The chemical problem at this site on the Phage Tail Collar Domain is how to grip a surface made mostly of loops. Serine, threonine and glycine offer hydroxyls and backbone groups that need well-placed hydrogen-bond partners, while scattered prolines and leucines offer small nonpolar patches.

Target sequence: MFLKNLGLSEGSPVIGSPFPWPHTKMPNELFASMSGMVFLKSNGASFSGTLYPKLALAYPGLTLTDLRGEFIRGWDDGRGVDSGRALLSQQGDAIRNITGKFLGYDYGGDSKAAWGGAFTYINTAGSTSAAGTAGGEVNTTFDASLVVPTAVENRPRNVAFNYIVRAA

The starting minibinder has 64 residues, with an N-terminal loop and two helices: GEDYIDYMNLDEMEDLLKHMKEHLKEMEEFIKNGEADEDVEEAYKQTKKLFKKRMKKYLKKKKQ

Structure prediction before any mutation:
Amino acid sequence: MFLKNLGLSEGSPVIGSPFPWPHTKMPNELFASMSGMVFLKSNGASFSGTLYPKLALAYPGLTLTDLRGEFIRGWDDGRGVDSGRALLSQQGDAIRNITGKFLGYDYGGDSKAAWGGAFTYINTAGSTSAAGTAGGEVNTTFDASLVVPTAVENRPRNVAFNYIVRAA
Amino acid sequence: GEDYIDYMNLDEMEDLLKHMKEHLKEMEEFIKNGEADEDVEEAYKQTKKLFKKRMKKYLKKKKQ
């Protein structure tokens, strides 16, 4: 009654706002004071608007976003950093472009000592040396894992929390 | 894009619309039976509006 009179009934915790939660049990399962509340994982599931009508006001599509494995970023809202971005849309990982040059010819001698970092010499094909010195076009590989940690996706260092929402 | 479904393919849109329609029917029955409060009625209104908008986008994309 008191919280309703202050307009806080939906706002402690706010219905529909995803927040990090460190436990497999929901807050209503752990705290007696919250036993009347319902919390859902933000895992892309649809939900009933009859059971959770206040949640449906925040999510009129009746579907929670799937925040598993996601980082939340600020919505662009016309700033121009992430132009045209729809609220709640997903965005895959990306890096800025990496460019470079190398000399693709092996003249022998110290030329092989110039390979380094992610570049690895494989072999030299053919010869263009008229003096009989071994030389030719170079086969090489690029492999970033030789110098930096790699994974199937780009990511910062992180700690995993369960993203949950109060539904009722 | 104004809506995150603008980033979906046809199959994803169909699945989302199917589930949305199922829950809308549940809300309609709840209202019809006199069981709904103000929150359910307002949520239904907003959900139905969004469903019509999304269906229009889906049918347009399917025609392409």

All structures and binding outcomes here are computational predictions, and none has been measured. Each design is compared with the parent, the best design so far, and its substitutions carry forward only if it ranks better.

## Design 1: H19N and Q46V

With H19N and Q46V the modelled interface improves, and this design becomes the parent. On binder helix 1, His19 only grazes target Ser46, whereas Asn19 rests against it. On helix 2, Val46 makes a fuller contact with target Pro60 than Gln46 does, plausibly because a compact hydrocarbon suits the proline ring. Binder Val40 also gains target Thr50, while binder Ala43 loses target Ala56 and Leu57. Neither substitution can be credited alone.

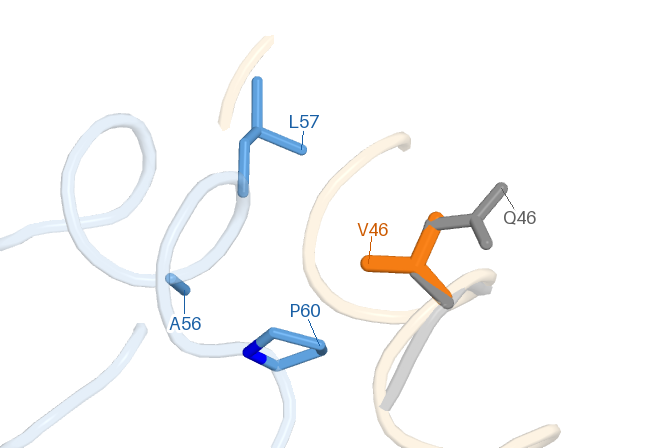
Q46V, with the old side chain gray, the new one orange, and target Ala56, Leu57 and Pro60 blue. Here and below, any dashes link polar atoms that lie close in one sampled model; the text goes by what most predictions agree on, which may be fewer bonds.

## Design 2: L16R and H23N

L16R and H23N, both on helix 1, are predicted to be beneficial and carry forward. Arg16 settles against target Thr63, which Leu16 hardly reaches. Binder His23 hydrogen-bonds to target Ser46 and the Phe47 backbone; Asn23 bonds to the backbones of target Phe47 and Gly49, giving up some packing but keeping Leu62. Binder Asn19 takes over the bond to target Ser46. A short amide may suit this loop's backbone better than a ring, though the arginine could also contribute.

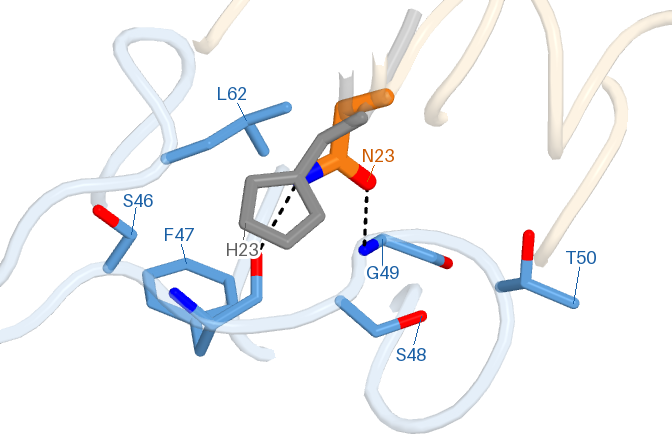
H23N beside target Ser46, Phe47, Ser48, Gly49, Thr50 and Leu62.

## Design 3: Y4F and R54Q

The design with Y4F and R54Q ranks worse. In the binder loop, Phe4 keeps the tyrosine's contacts with target Leu88 and Ser89. On helix 2, Gln54 loses the arginine's faint contact with target Gly61, and binder Tyr7 loses its hydrogen bond to the target Ala86 backbone. These small changes do not clearly explain the decline.

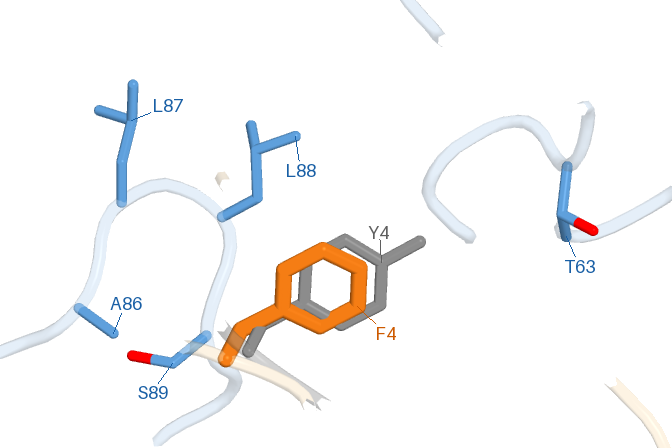
Y4F near target Thr63 and Ala86 through Ser89.

## Design 4: E2P and E38D

E2P with E38D is predicted to be neutral. Pro2 in the binder loop leans on target Ala86, which Glu2 only brushes. Position 38 on helix 2 has no lasting target contact with either acid.

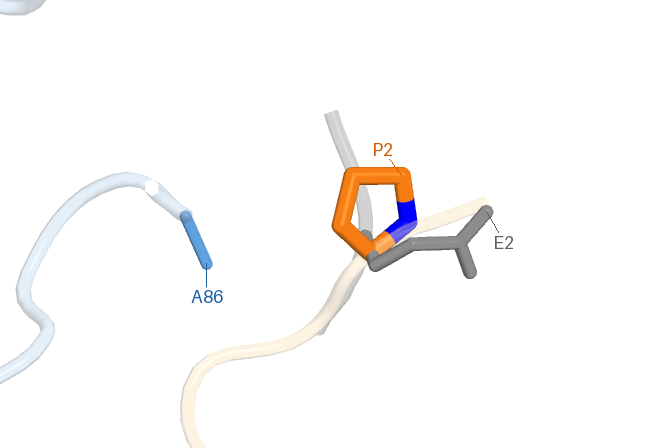
E2P next to target Ala86.

## Design 5: A43L and L50I

Together, A43L and L50I on helix 2 are expected to hurt badly. Binder Ala43 sits against target Pro53, and the larger Leu43 also reaches Gly49 and Ala56. Binder Ile50 retains target Pro60. However, binder Asp39 loses target Lys54, and binder Glu42 and Val46 both lose target Leu57. The added bulk at 43 probably props the helix away from the target, although L50I may share the blame.

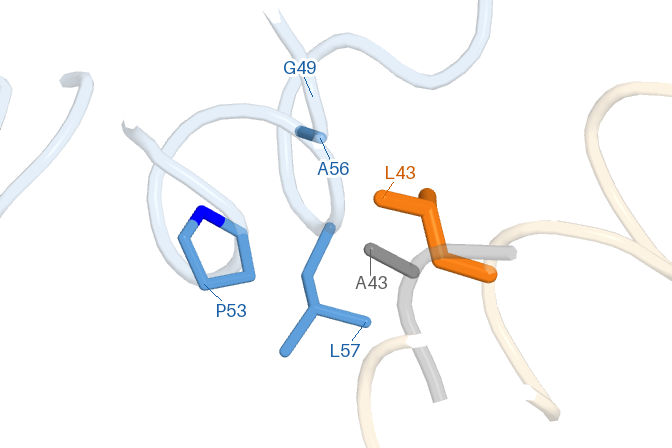
A43L among target Gly49, Pro53, Ala56 and Leu57.

## Design 6: Y4I and E42L

Y4I and E42L leave the ranking about where it is. Binder Ile4 still lies against target Leu88 and Ser89, and Leu42 on helix 2 meets target Leu57 as the glutamate does. Aliphatic carbon seems sufficient for both contacts.

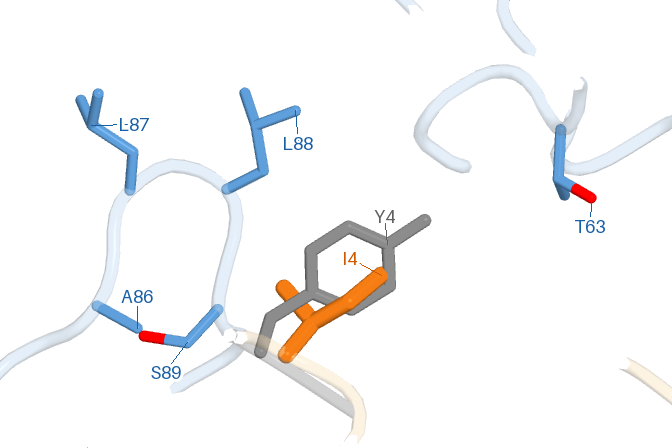
Y4I with target Thr63 and Ala86 through Ser89.

## Design 7: Y7F and E38D

With Y7F and E38D, the modelled interface holds steady. Tyr7 in the binder loop hydrogen-bonds to the target Ala86 backbone and contacts Ala86 and Ser89. Lacking the hydroxyl, Phe7 merely skims target Gly84 and Ala86, so that bond appears dispensable. Binder Asp38 again has no steady partner.

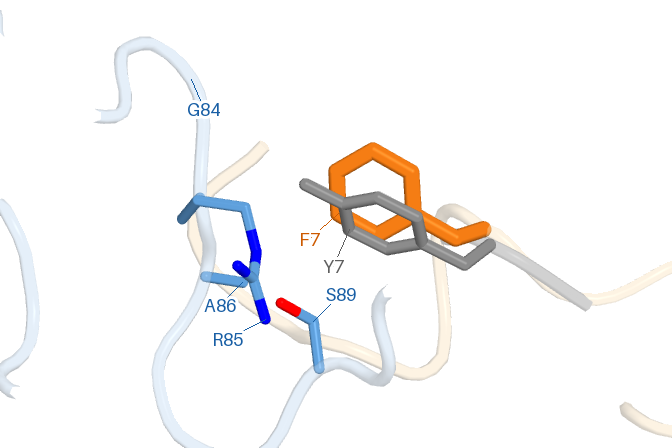
Y7F beside target Gly84, Arg85, Ala86 and Ser89.

## Design 8: E2P and T47V

E2P and T47V are expected to make little difference. Binder Pro2 again meets target Ala86. On helix 2, Thr47 hydrogen-bonds to the target Pro60 backbone and touches Leu62; the similarly shaped Val47 loses the bond but packs against both. Binder Asn23 also loses its bond to target Phe47. Nonpolar contact may offset these losses.

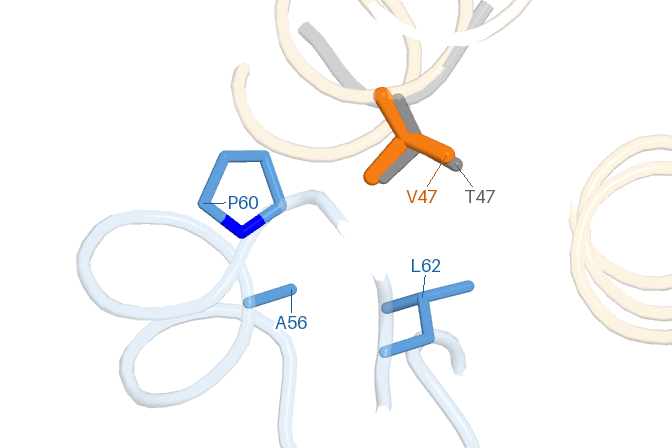
T47V near target Ala56, Pro60 and Leu62.

## Design 9: D3N and E26D

D3N plus E26D is predicted to be deleterious. Binder loop position 3 stays at the fringe of target Ala86. On helix 1, Glu26 rests on target Thr50, which Asp26, one methylene shorter, scarcely reaches. Binder Tyr7 also loses its bond to target Ala86. Shorter reach or the lost charge at position 3 could matter, but the cause is not isolated.

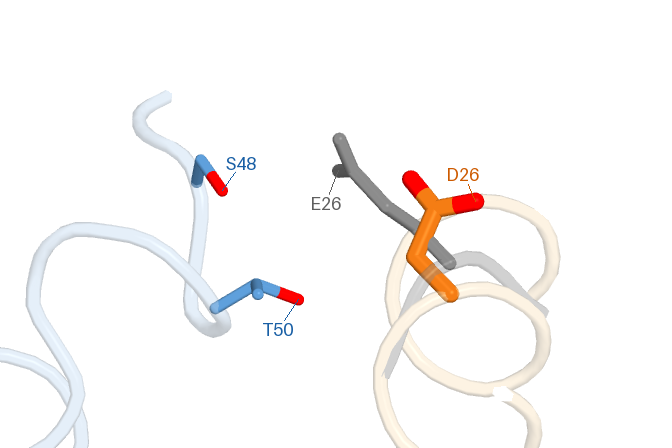
E26D alongside target Ser48 and Thr50.

## Design 10: Y4I and M20I

Combining Y4I with M20I gives a design that ranks about level with the parent. Binder Ile4 keeps target Leu88 and Ser89, and Ile20 on helix 1 covers target Gly61 as methionine does. Either hydrophobic shape apparently fits against this glycine.

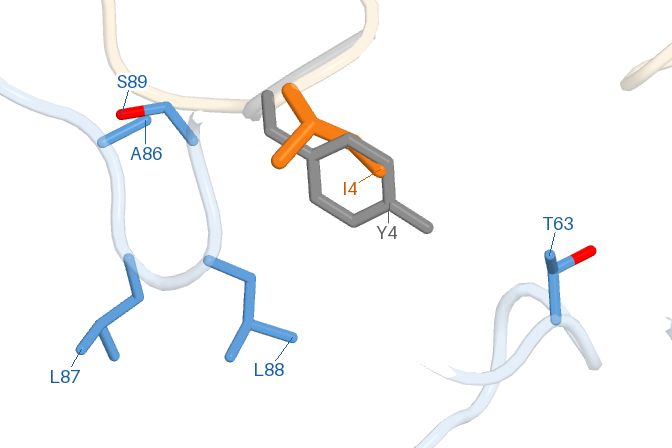
Y4I beside target Thr63 and Ala86 through Ser89.

## Design 11: Y4I and N19K

For Y4I and N19K, the prediction is neutral. Binder Ile4 behaves as before, while Lys19 gives up the asparagine's hydrogen bond to target Ser46. Compensation may come from a new backbone bond between binder Gly1 and target Ala86, and from binder Asn23 touching target Ser48.

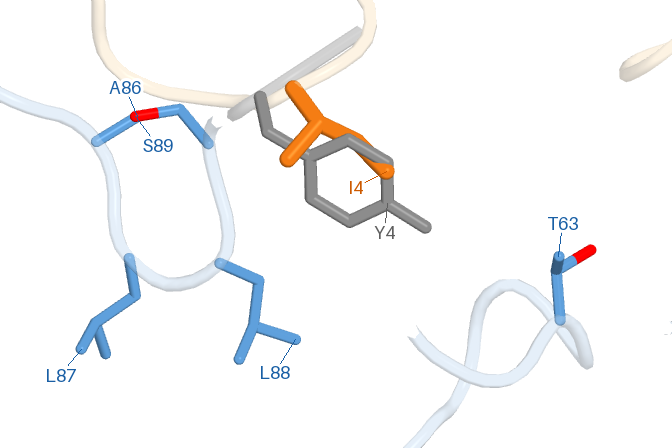
Y4I and nearby target residues Thr63 and Ala86 through Ser89.

## Design 12: D3V and M27S

With D3V and M27S, the modelled interface deteriorates sharply. Binder Val3 loses only a marginal contact with target Ala86. Met27 on helix 1 lies across target Gly49 and Thr50, whereas the small, polar Ser27 just grazes Thr50. Binder Asn23 also loses its bond to target Phe47, and binder Val46 loses target Leu57. Losing methionine's nonpolar cover is the likelier cause, though it is not tested alone.

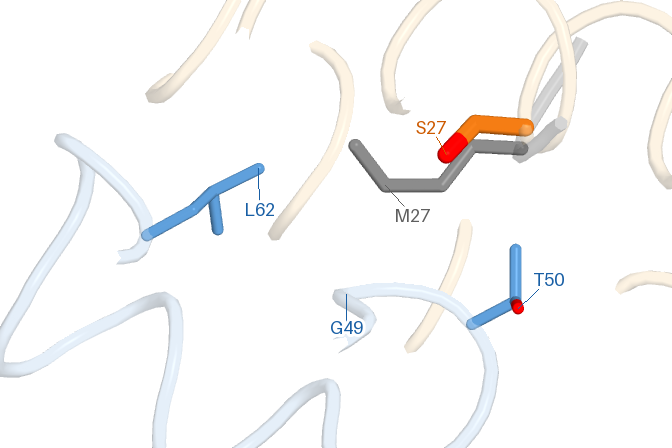
M27S near target Gly49, Thr50 and Leu62.

## Design 13: R16T and A43R

R16T with A43R ranks far worse. In the parent, binder Arg16 contacts target Thr63 and binder Ala43 contacts target Pro53. The variant cannot be placed reliably, so its contacts are unknown. Crowding by a long, charged side chain at 43 would fit the leucine result, but R16T may contribute.

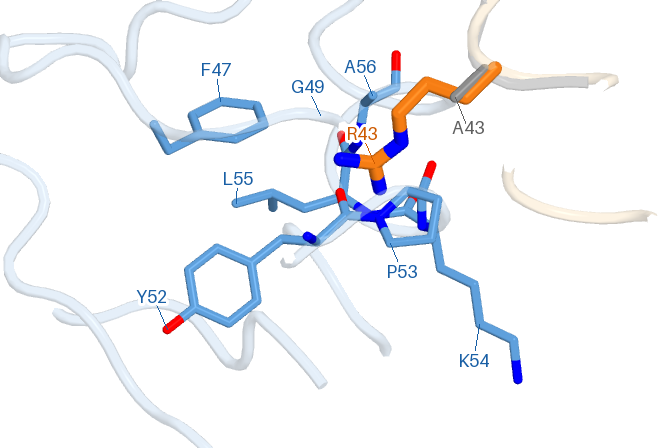
A43R laid onto the parent's pose, with target Phe47, Gly49 and Tyr52 through Ala56.

## Design 14: Y7S and N19S

Y7S and N19S are expected neither to help nor to hurt. Binder Ser7 loses all of the tyrosine's steady contacts, further suggesting that this position contributes little. Binder Ser19, small and polar like asparagine, preserves the hydrogen bond to target Ser46.

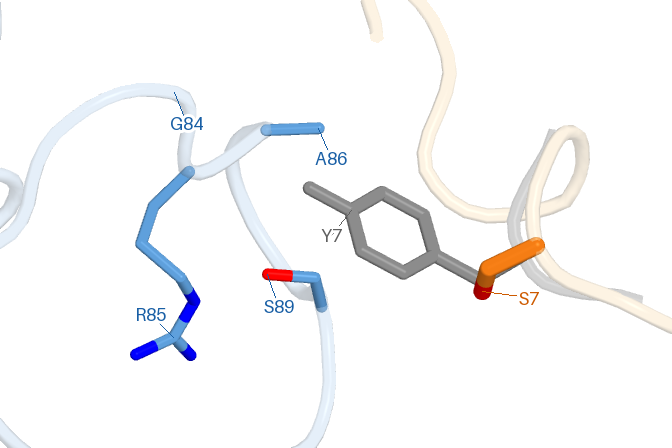
Y7S with target Gly84, Arg85, Ala86 and Ser89.

## Design 15: F30A and V40A

After F30A and V40A, the ranking is essentially unchanged. Ala30 on helix 1 largely loses the ring's contact with target Thr50, while Ala40 on helix 2 still reaches target Pro53. Binder Glu26 also stops packing against target Thr50, so that contact alone is unlikely to explain design 9. Gains may compensate: the binder Met27 backbone bonds to target Thr50, and binder Asp39 and Ala43 meet target Leu57.

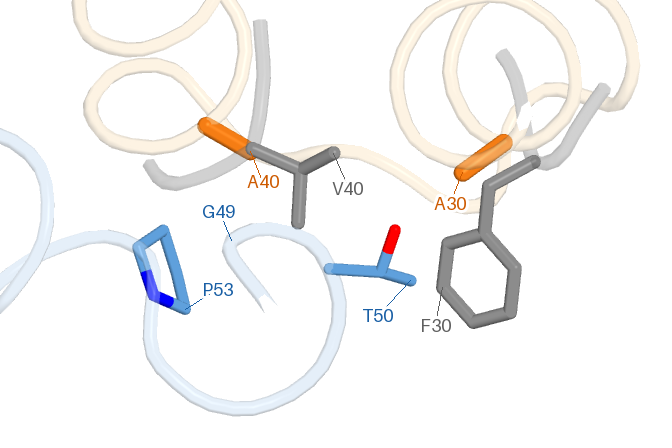
V40A and F30A around target Gly49, Thr50 and Pro53.

## Design 16: M27L and R54K

M27L and R54K are expected to hurt. Binder Leu27 keeps target Gly49 and Thr50, while Lys54 loses the light touch on target Gly61. In the binder loop, Glu2 gains target Pro60 and Gly61, and Tyr7 loses target Ser89 and its bond to Ala86. Branched leucine may fit less well than flexible methionine, or Arg54 may matter, since both designs replacing it rank worse. The contacts do not settle this.

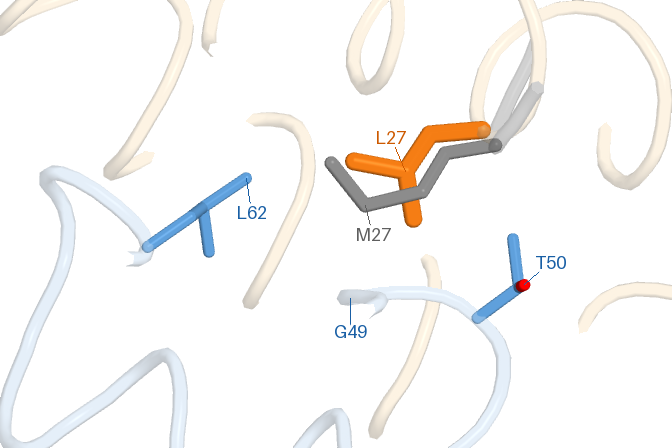
M27L beside target Gly49, Thr50 and Leu62.

## Design 17: E2L and Y7W

The pair E2L and Y7W is predicted to be neutral. Binder Leu2 gains packing against target Gly84 and Ala86. Binder Trp7 still touches target Ala86 but loses the hydrogen bond and the Ser89 contact. Extra hydrophobic bulk in this loop brings no evident benefit.

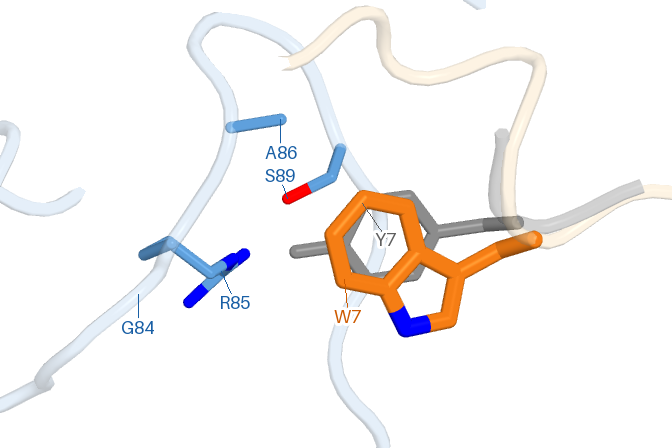
Y7W near target Gly84, Arg85, Ala86 and Ser89.

## What the predictions favor

The best overall is design 2, which carries L16R, H19N, H23N and Q46V and ranks better than the start, with a confidently predicted interface: GEDYIDYMNLDEMEDRLKNMKENLKEMEEFIKNGEADEDVEEAYKVTKKLFKKRMKKYLKKKKQ

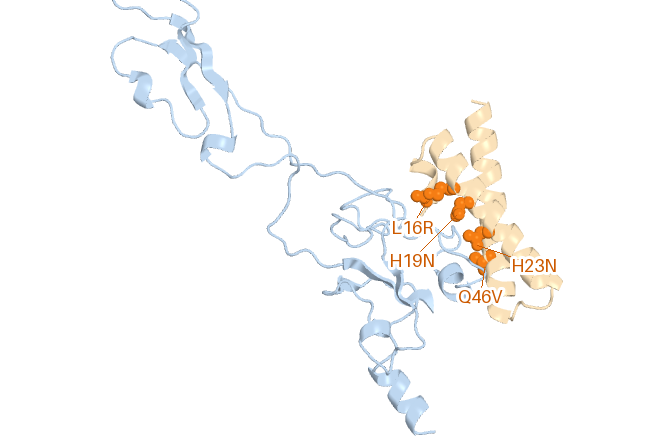
The final complex, with the target pale blue, the binder pale orange and the side chains that differ from the start as orange spheres.

On helix 1, the predictions favor a short hydrogen-bonding side chain beside a long nonpolar one: binder Asn23 engages the backbone of target Phe47 and Gly49, and binder Met27 covers target Gly49 and Thr50. Binder Arg16 and Asn19 add contacts with target Thr63 and Ser46, though position 19 is tolerant. On helix 2, they favor a small Ala43 against target Pro53, with binder Val46, Thr47 and Leu50 gathered around target Pro60. Valine also serves at 47.

The binder loop is more forgiving, with positions 2 and 7 accepting varied side chains without predicted gain. The clearest things to avoid are bulk at binder position 43 and a small polar residue at 27, with weaker warnings against shortening Glu26 or replacing Arg54. Because every substitution comes paired with another, each of these preferences remains an inference.